Side-chain swaps in a nanobody against a dinitrogenase iron-molybdenum cofactor biosynthesis protein

The site on this dinitrogenase iron-molybdenum cofactor biosynthesis protein posed a problem of mixed chemistry. A helix ending in glutamates ran into an exposed loop, with lysines and hydrophobic side chains close by. A binder had to accommodate both signs of charge and replace the water it displaced from polar groups. All structures and binding outcomes here were computed by a predictive model, and none was measured experimentally.

Target sequence: MKIAIPMDDKTMEGDVCISFGRAPYFLFYDIETKDVVFIENSAATSQGGAGIKAAQMVVDNQVDALLTPRCGENAAEVLNAANVKIYKTSSASVQDNIAAFEEGTLPLLDEIHAGFHGHGGK

Starting nanobody sequence: QVQLVESGGGLVQAGGSLRLSCAASGFTFSLRPMGWYRQAPGKEREFVAAIGARSGKPYYADSVKGRFTISRDNAKNTVYLQMNSLKPEDTAVYYCAVGRGGNVYLLDDYDYWGQGTQVTVSS

Computed backbone of the complex, before any changes:
């Protein structure tokens, strides 16, 4: 099981970045092996479509889940098509969110998409 | 190889009690959330209860809250479901499941399932 998390810094003591598509880094974490990989997000400086480009990078790294505070509709569509589940982070600490994911206590981001635009906010 | 073996099902009169057990092997039991689901004939499999790995925090469906108690014994690699005040609508096959992480309320966040044990509650 491999997860992706947008990061402000490339360290496990760092914080989850509140911006998915424009996060400077992504953490790719394997919860079985405990392997840690940080990758610089080239989409962060994109003129447009940063969310879609970041989502494609996440998909290309063969993750099963994304933990993020936010994700735009177009990026979510790319992730859903690749069967990447999107969970809402519960705090700024990356380590706290990894622990919550392993415990099974993170909600899905936007709970369940029923096709409602803007329902329950973004 | 992951194995989950449920036991303790049977026939019981309404208002009675049963205790289900699920013996687990083939994975690190203490690191995984565990769940109980049930399926009545002609219905979808539904969430009953879950228990967190490290916290041991229990979670219940509204329909069983106050009547059912989930617990785990990490030394025995076993999860339990104590079912009290049983009703005919509790009649189902009960399944034990291993959580993969994410959200314990979501069916798709369980990656291994037992064969199930029948619970039948008569009027």
């Amino acid at each position: 099981m491999k997860i992706a998390i947008p990061m402000d810094d490339k360290t496990m003591e760092g914080d989850v970045c509140i911006s998915f598509g424009r996060a400077p880094y992504f953490l790719f974490y394997d919860i079985e092996t405990k392997d840690v990989v940080f990758i610089e997000n080239s989409a962060a400086t994109s003129q447009g479509g940063a969310g879609i480009k970041a989502a494609q990078m996440v998909v290309d790294n063969q993750v099963d889940a994304l933990l993020t505070p936010r994700c735009g509709e177009n990026a979510a569509e790319v992730l859903n098509a690749a069967n990447v589940k999107i969970y809402k982070t519960s705090s700024a600490s990356v380590q706290d969110n990894i622990a919550a994911f392993e415990e099974g206590t993170l909600p899905l981001l936007d709970e369940i998409h029923a096709g409602f635009h803007g329902h329950g906010g973004k | 190889q992951v194995q989950l073996v449920e036991s303790g099902g049977g026939l019981v009169q309404a208002g009675g009690s049963l205790r289900l057990s699920c013996a687990a092997s083939g994975f690190t039991f203490s690191l995984r959330p565990m769940g109980w689901y049930r399926q009545a004939p002609g219905k979808e499999r539904e969430f009953v209860a879950a228990i967190g790995a490290r916290s041991g925090k229990p979670y219940y469906a509204d329909s069983v809250k106050g009547r059912f108690t989930i617990s785990r014994d990490n030394a025995k690699n076993t999860v339990y479901l104590q079912m009290n005040s049983l009703k005919p609508e509790d009649t189902a096959v009960y399944y034990c499941a291993v959580g993969r992480g994410g959200n314990v309320y979501l069916l798709d966040d369980y990656d291994y399932w037992g064969q199930g044990t029948q619970v039948t509650v008569s009027s």

Residues were numbered sequentially along each chain, without an antibody numbering scheme. Swaps always refer to the binder. Each trial was built on and compared with the reference, the best design up to that point.

In the starting model, the binder's CDR2 met target E102 and E103. Its CDR3 paired backbone to backbone with the target loop around G104 and set aspartates against target K85.

Trial 1, P33R, underperformed by a wide margin in silico. The CDR1 proline had rested against target E103, whereas the arginine variant could not be placed reliably on the target. Arginine might have been expected to suit a glutamate, but a nearby opposite charge was evidently not enough, and the cause remained unclear.

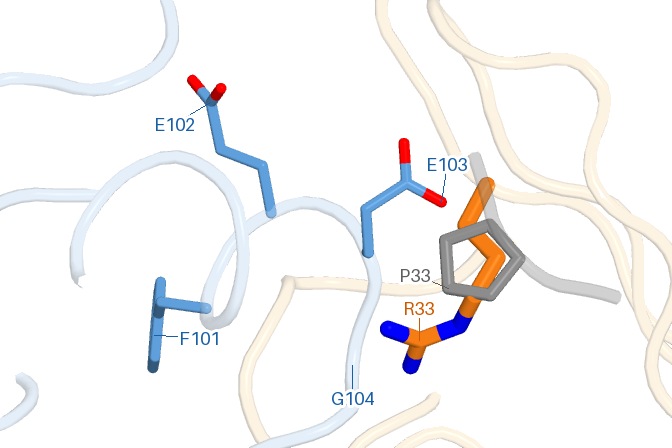
P33R is shown with target F101, E102, E103 and G104, with the old side chain gray, the new one orange and target residues blue, as in all close-ups. The close-ups each come from a single predicted structure, whose polar contacts are dashed; the discussion ignores those that don't recur across predictions.

In trial 2, G102L+D108A, the modelled interface deteriorated severely, leaving no dependable pose. Binder G102 had made backbone hydrogen bonds with target F101, T105 and L106, and binder D108 a salt bridge with target K85. Leucine may have crowded the close backbone approach, while alanine removed a complementary charge. Their effects could not be separated.

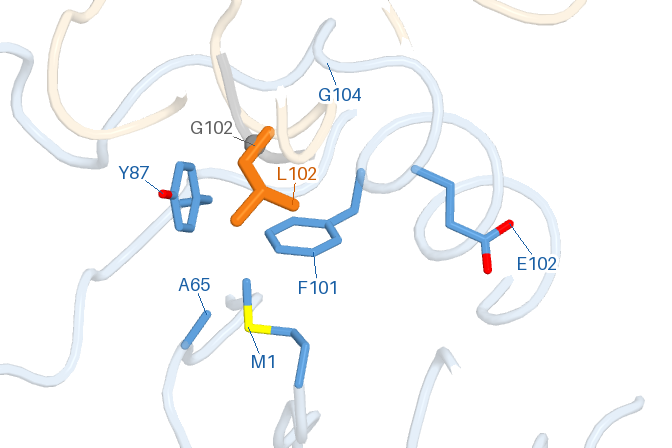
G102L is shown with target M1, A65, Y87, F101, E102 and G104, with the variant laid onto the earlier design's pose.

Trial 3, Y59D+L106F, was predicted to weaken binding greatly. Binder Y59 in CDR2 had lain against target T105, and binder L106 in CDR3 against target L108, but the variant had no well-defined placement. Trading a ring for a carboxylate near an acidic patch could have been costly, as could fitting a rigid ring into a leucine's place.

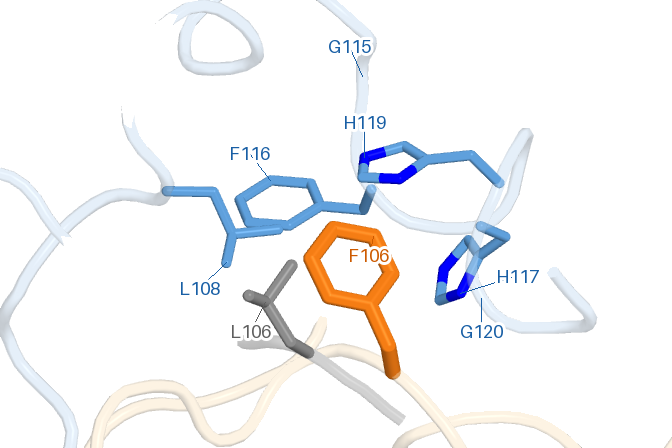
L106F is shown with target L108, G115, F116, H117, H119 and G120.

Trial 4, L31R, outperformed the reference in silico. The CDR1 leucine had made no consistent contact, whereas arginine hydrogen-bonded to the backbone of target I31 and E32. Its long reach and hydrogen-bond donors apparently made use of an idle position, despite the like charge of target K34 nearby. L31R was carried forward.

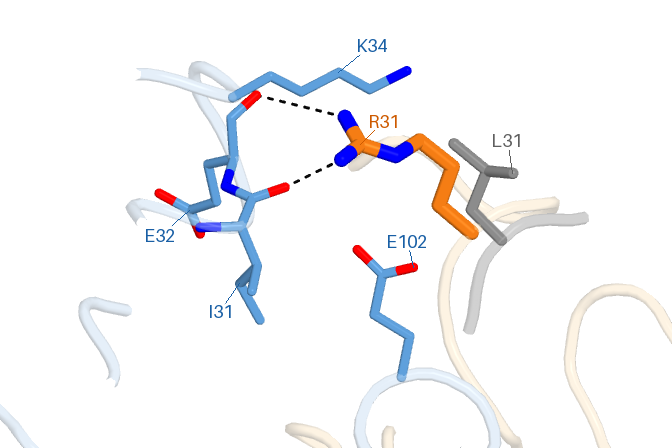
L31R is shown with target I31, E32, K34 and E102.

Trial 5, G52M, caused a steep deterioration of the modelled interface. The CDR2 glycine had only grazed target E103, and with methionine the model found no convincing arrangement. Glycine probably left room for that glutamate or allowed the loop a shape that methionine disfavored.

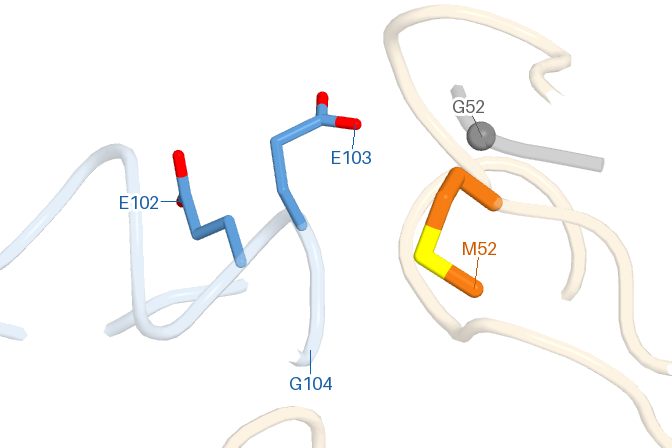
G52M is shown with target E102, E103 and G104.

With G101N in trial 6, predicted binding weakened sharply and the pose became uncertain. This CDR3 glycine had made only glancing contact with target F101, E102 and G104. It directly preceded the binder's backbone-pairing segment, so its flexibility may have mattered more than its own contacts.

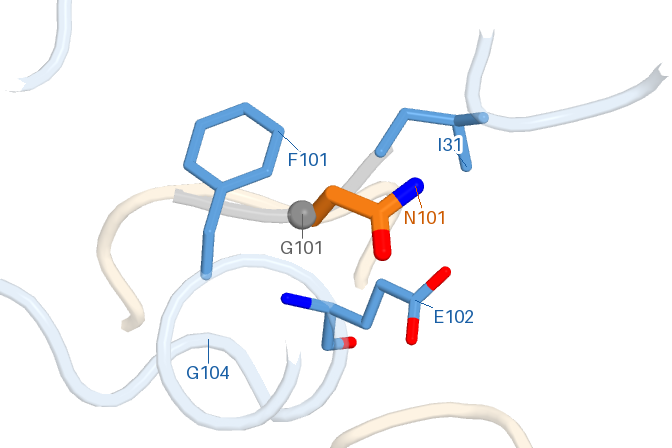
G101N is shown with target I31, F101, E102 and G104.

In trial 7, A53P+Y59F, the modelled interface improved. Binder A53 had formed a backbone hydrogen bond to target E103, and proline, which has no amide hydrogen, packed against that residue instead. Position 59 only brushed target T105 both before and after losing its hydroxyl. Elsewhere, binder R32 gained a salt bridge with target E32, and binder P33 lost its packing on target E103. Proline may have stiffened CDR2 usefully, but neither swap was tested alone. Both entered the reference.

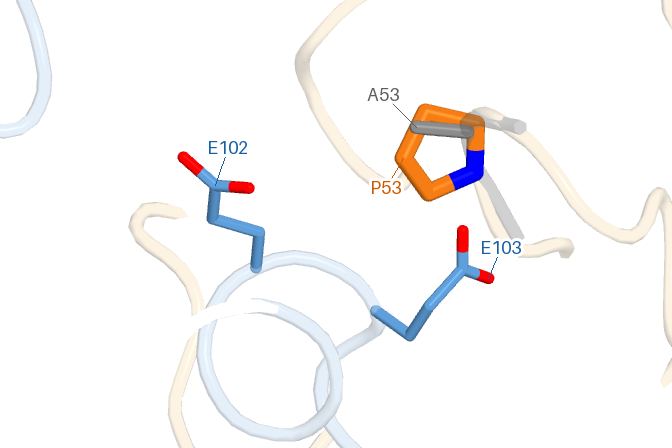
A53P is shown with target E102 and E103.

Trial 8, P53H, underperformed heavily in silico. Histidine packed against target E102 as well as E103, hydrogen-bonded to the E102 backbone and restored the backbone bond to E103. Binder R54 also reached target A99, but the salt bridge from binder R32 to target E32 disappeared. The added contacts did not explain the decline, which may have reflected the lost bridge or a looser CDR2.

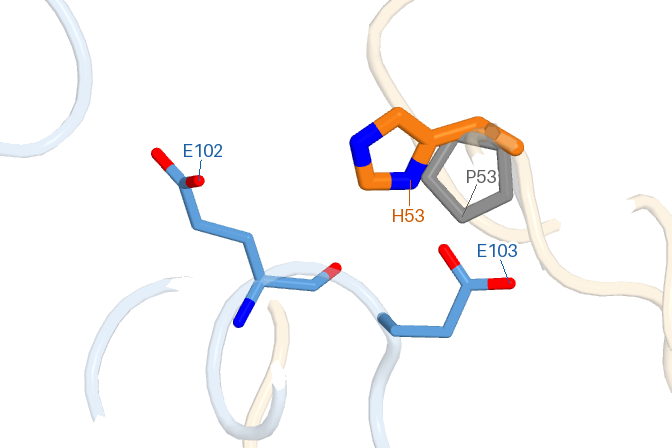
P53H is shown with target E102 and E103.

Trial 9, R100G, was predicted to weaken binding substantially. In the reference, this CDR3 arginine lay against target M1 and hydrogen-bonded to target Y87. Glycine barely reached target M1 and F101, and a new backbone hydrogen bond between binder D108 and target K85 did not compensate. The long side chain appeared to supply useful packing as well as a polar tip.

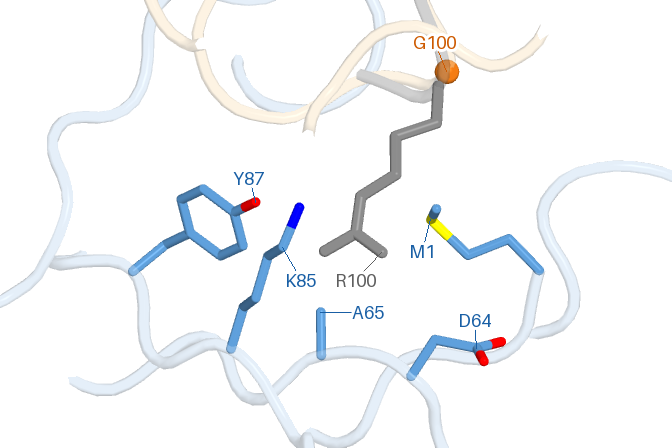
R100G is shown with target M1, D64, A65, K85 and Y87.

Trial 10, R31N, performed about as well as the reference in silico. Arginine had hydrogen-bonded to the backbone of target I31 and E32 and, in this reference, formed a salt bridge with target E102. Asparagine only skimmed target K34 and E102. Relief of the repulsion from K34 may have offset the lost bonds, or a polar residue may simply have suited this position better than leucine. R31 was retained.

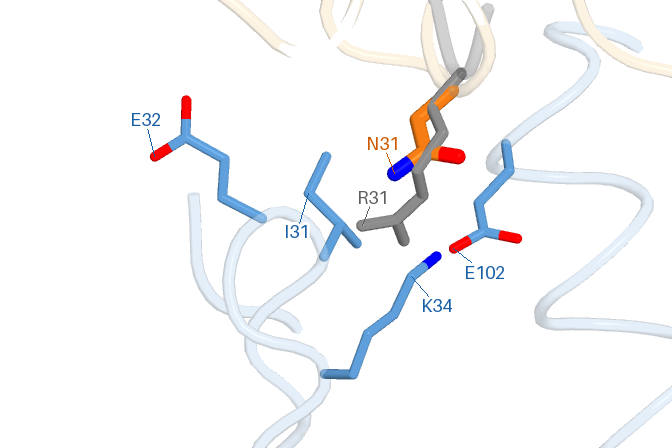
R31N is shown with target I31, E32, K34 and E102.

Trial 11, P33Y, was predicted to strengthen binding. The proline by then made only marginal contact with target E102 and E103. Tyrosine packed against target E103 and G104, and binder F59 settled onto target T105. A flat ring plausibly suited the backbone left exposed at the target's glycine. Given the earlier result with arginine, shape and chemistry seemed more important here than size alone. P33Y joined the reference.

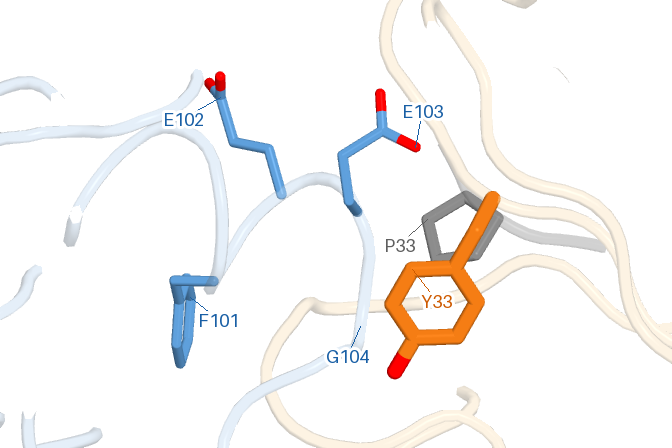
P33Y is shown with target F101, E102, E103 and G104.

Trial 12, R100N, underperformed in silico. Asparagine kept the packing against target M1, and binder D108 gained a backbone hydrogen bond to target K85, while binder R54 came near the like charge of target K34. Touching M1 was apparently insufficient, which suggested that arginine's length or charge also contributed.

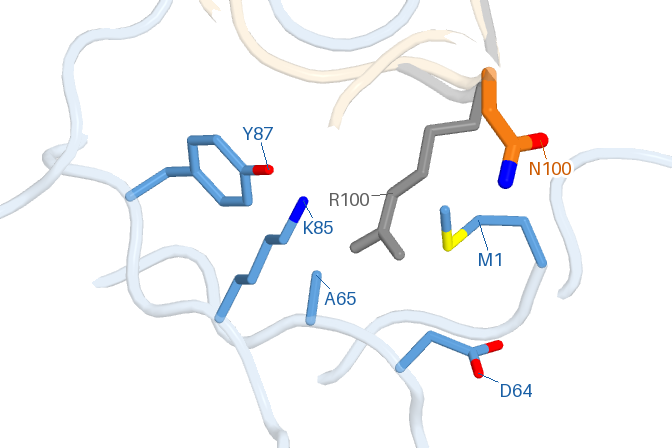
R100N is shown with target M1, D64, A65, K85 and Y87.

The swap in trial 13, G101D, made the modelled interface deteriorate. Glycine had lightly touched target Y87 and F101, whereas aspartate pressed against target F101 and E102. Binder R31 moved away from target K34 and took over the salt bridge to target E32 from binder R32. A carboxylate beside a glutamate was probably unfavorable, but neutral asparagine had also fared poorly here, pointing to a broader preference for glycine.

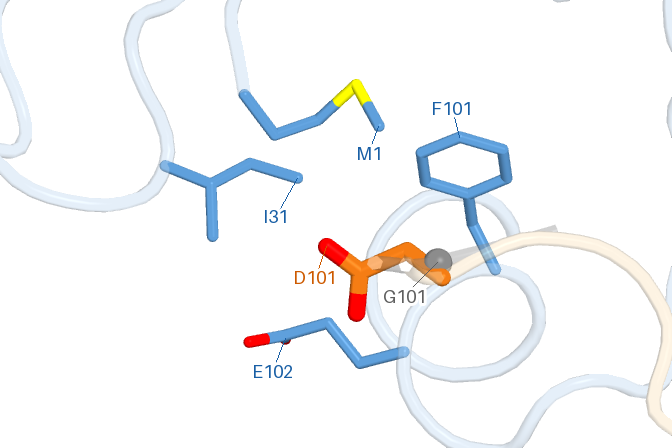
G101D is shown with target M1, I31, F101 and E102.

Trial 14, G102Q, fell far below the reference in silico. Glycine's backbone hydrogen bonds with target F101, T105 and L106 gave way to a complex that could not be modelled with confidence. This swap isolated the position and, together with the earlier leucine variant, suggested that the backbone pairing left little room for a side chain.

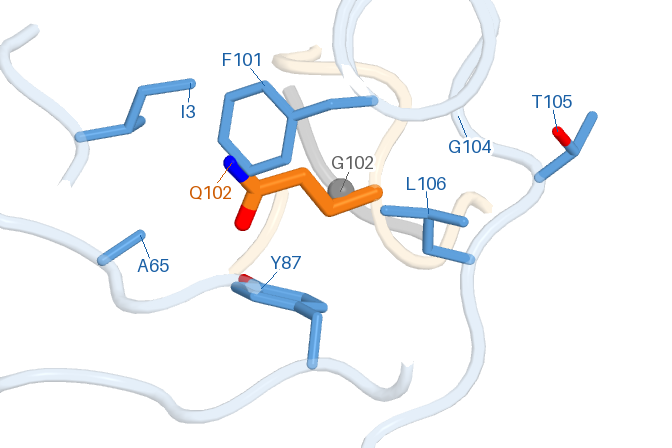
G102Q is shown with target I3, A65, Y87, F101, G104, T105 and L106, with the variant laid onto the earlier design's pose.

Trial 15, S55N, left predicted binding essentially unchanged. The CDR2 serine had hydrogen-bonded to target E103 through both backbone and side chain, while asparagine scarcely touched it. Those bonds may have offered little advantage over bonds to water. S55 stayed in the reference.

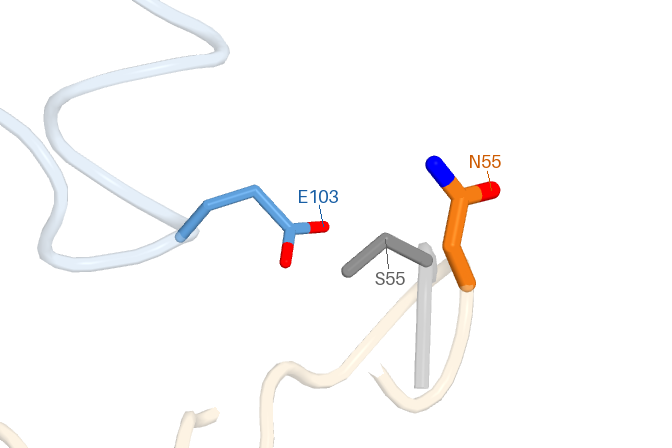
S55N is shown with target E103.

In trial 16, Y33H+R100Y, the modelled interface deteriorated drastically. Histidine kept only faint contact with target E102, E103 and G104, losing the firmer packing of the larger ring. Tyrosine at binder position 100 still lay against target M1, and binder D108 again gained a backbone hydrogen bond to target K85. Either swap could have been responsible, and each removed a residue that earlier trials had favored.

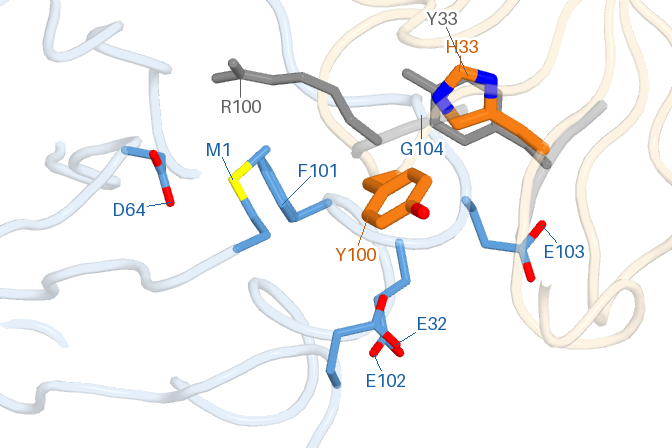
Y33H+R100Y is shown with target M1, E32, D64, F101, E102, E103 and G104.

The best design overall was that of trial 11, carrying L31R+P33Y+A53P+Y59F. It far outperformed the starting nanobody in silico, and its interface was predicted with confidence.

Final sequence: QVQLVESGGGLVQAGGSLRLSCAASGFTFSRRYMGWYRQAPGKEREFVAAIGPRSGKPFYADSVKGRFTISRDNAKNTVYLQMNSLKPEDTAVYYCAVGRGGNVYLLDDYDYWGQGTQVTVSS

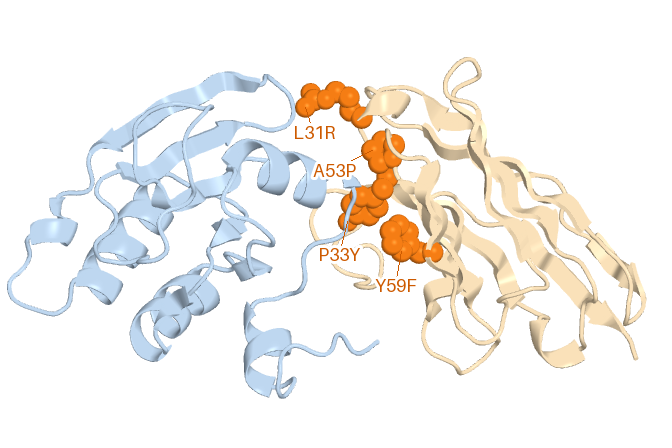
The whole final complex is shown with the target pale blue, the binder pale orange and the side chains that differ from the start as orange spheres.

Taken together, the predictions favored a CDR3 that lay close against the target loop, with glycine at binder positions 101 and 102, and with G102, N103 and V104 hydrogen-bonding to the target backbone. Arginine was preferred at binder position 100, against target M1. Binder L106 met target L108, and binder D109 engaged target K85 and Y87, although neither was varied alone.

Around the target's glutamates, the predictions favored tyrosine at binder position 33, glycine at 52 and proline at 53, the last introduced together with phenylalanine at 59. Binder R32 and R54, which were never swapped, paired with target E32 and E102 respectively. Binder positions 31 and 55 each accepted either polar residue tried. The changes to avoid, according to the model, were adding side chains at binder positions 52, 101 or 102, replacing R100, and placing arginine at 33 or histidine at 53, however complementary they looked beside a glutamate.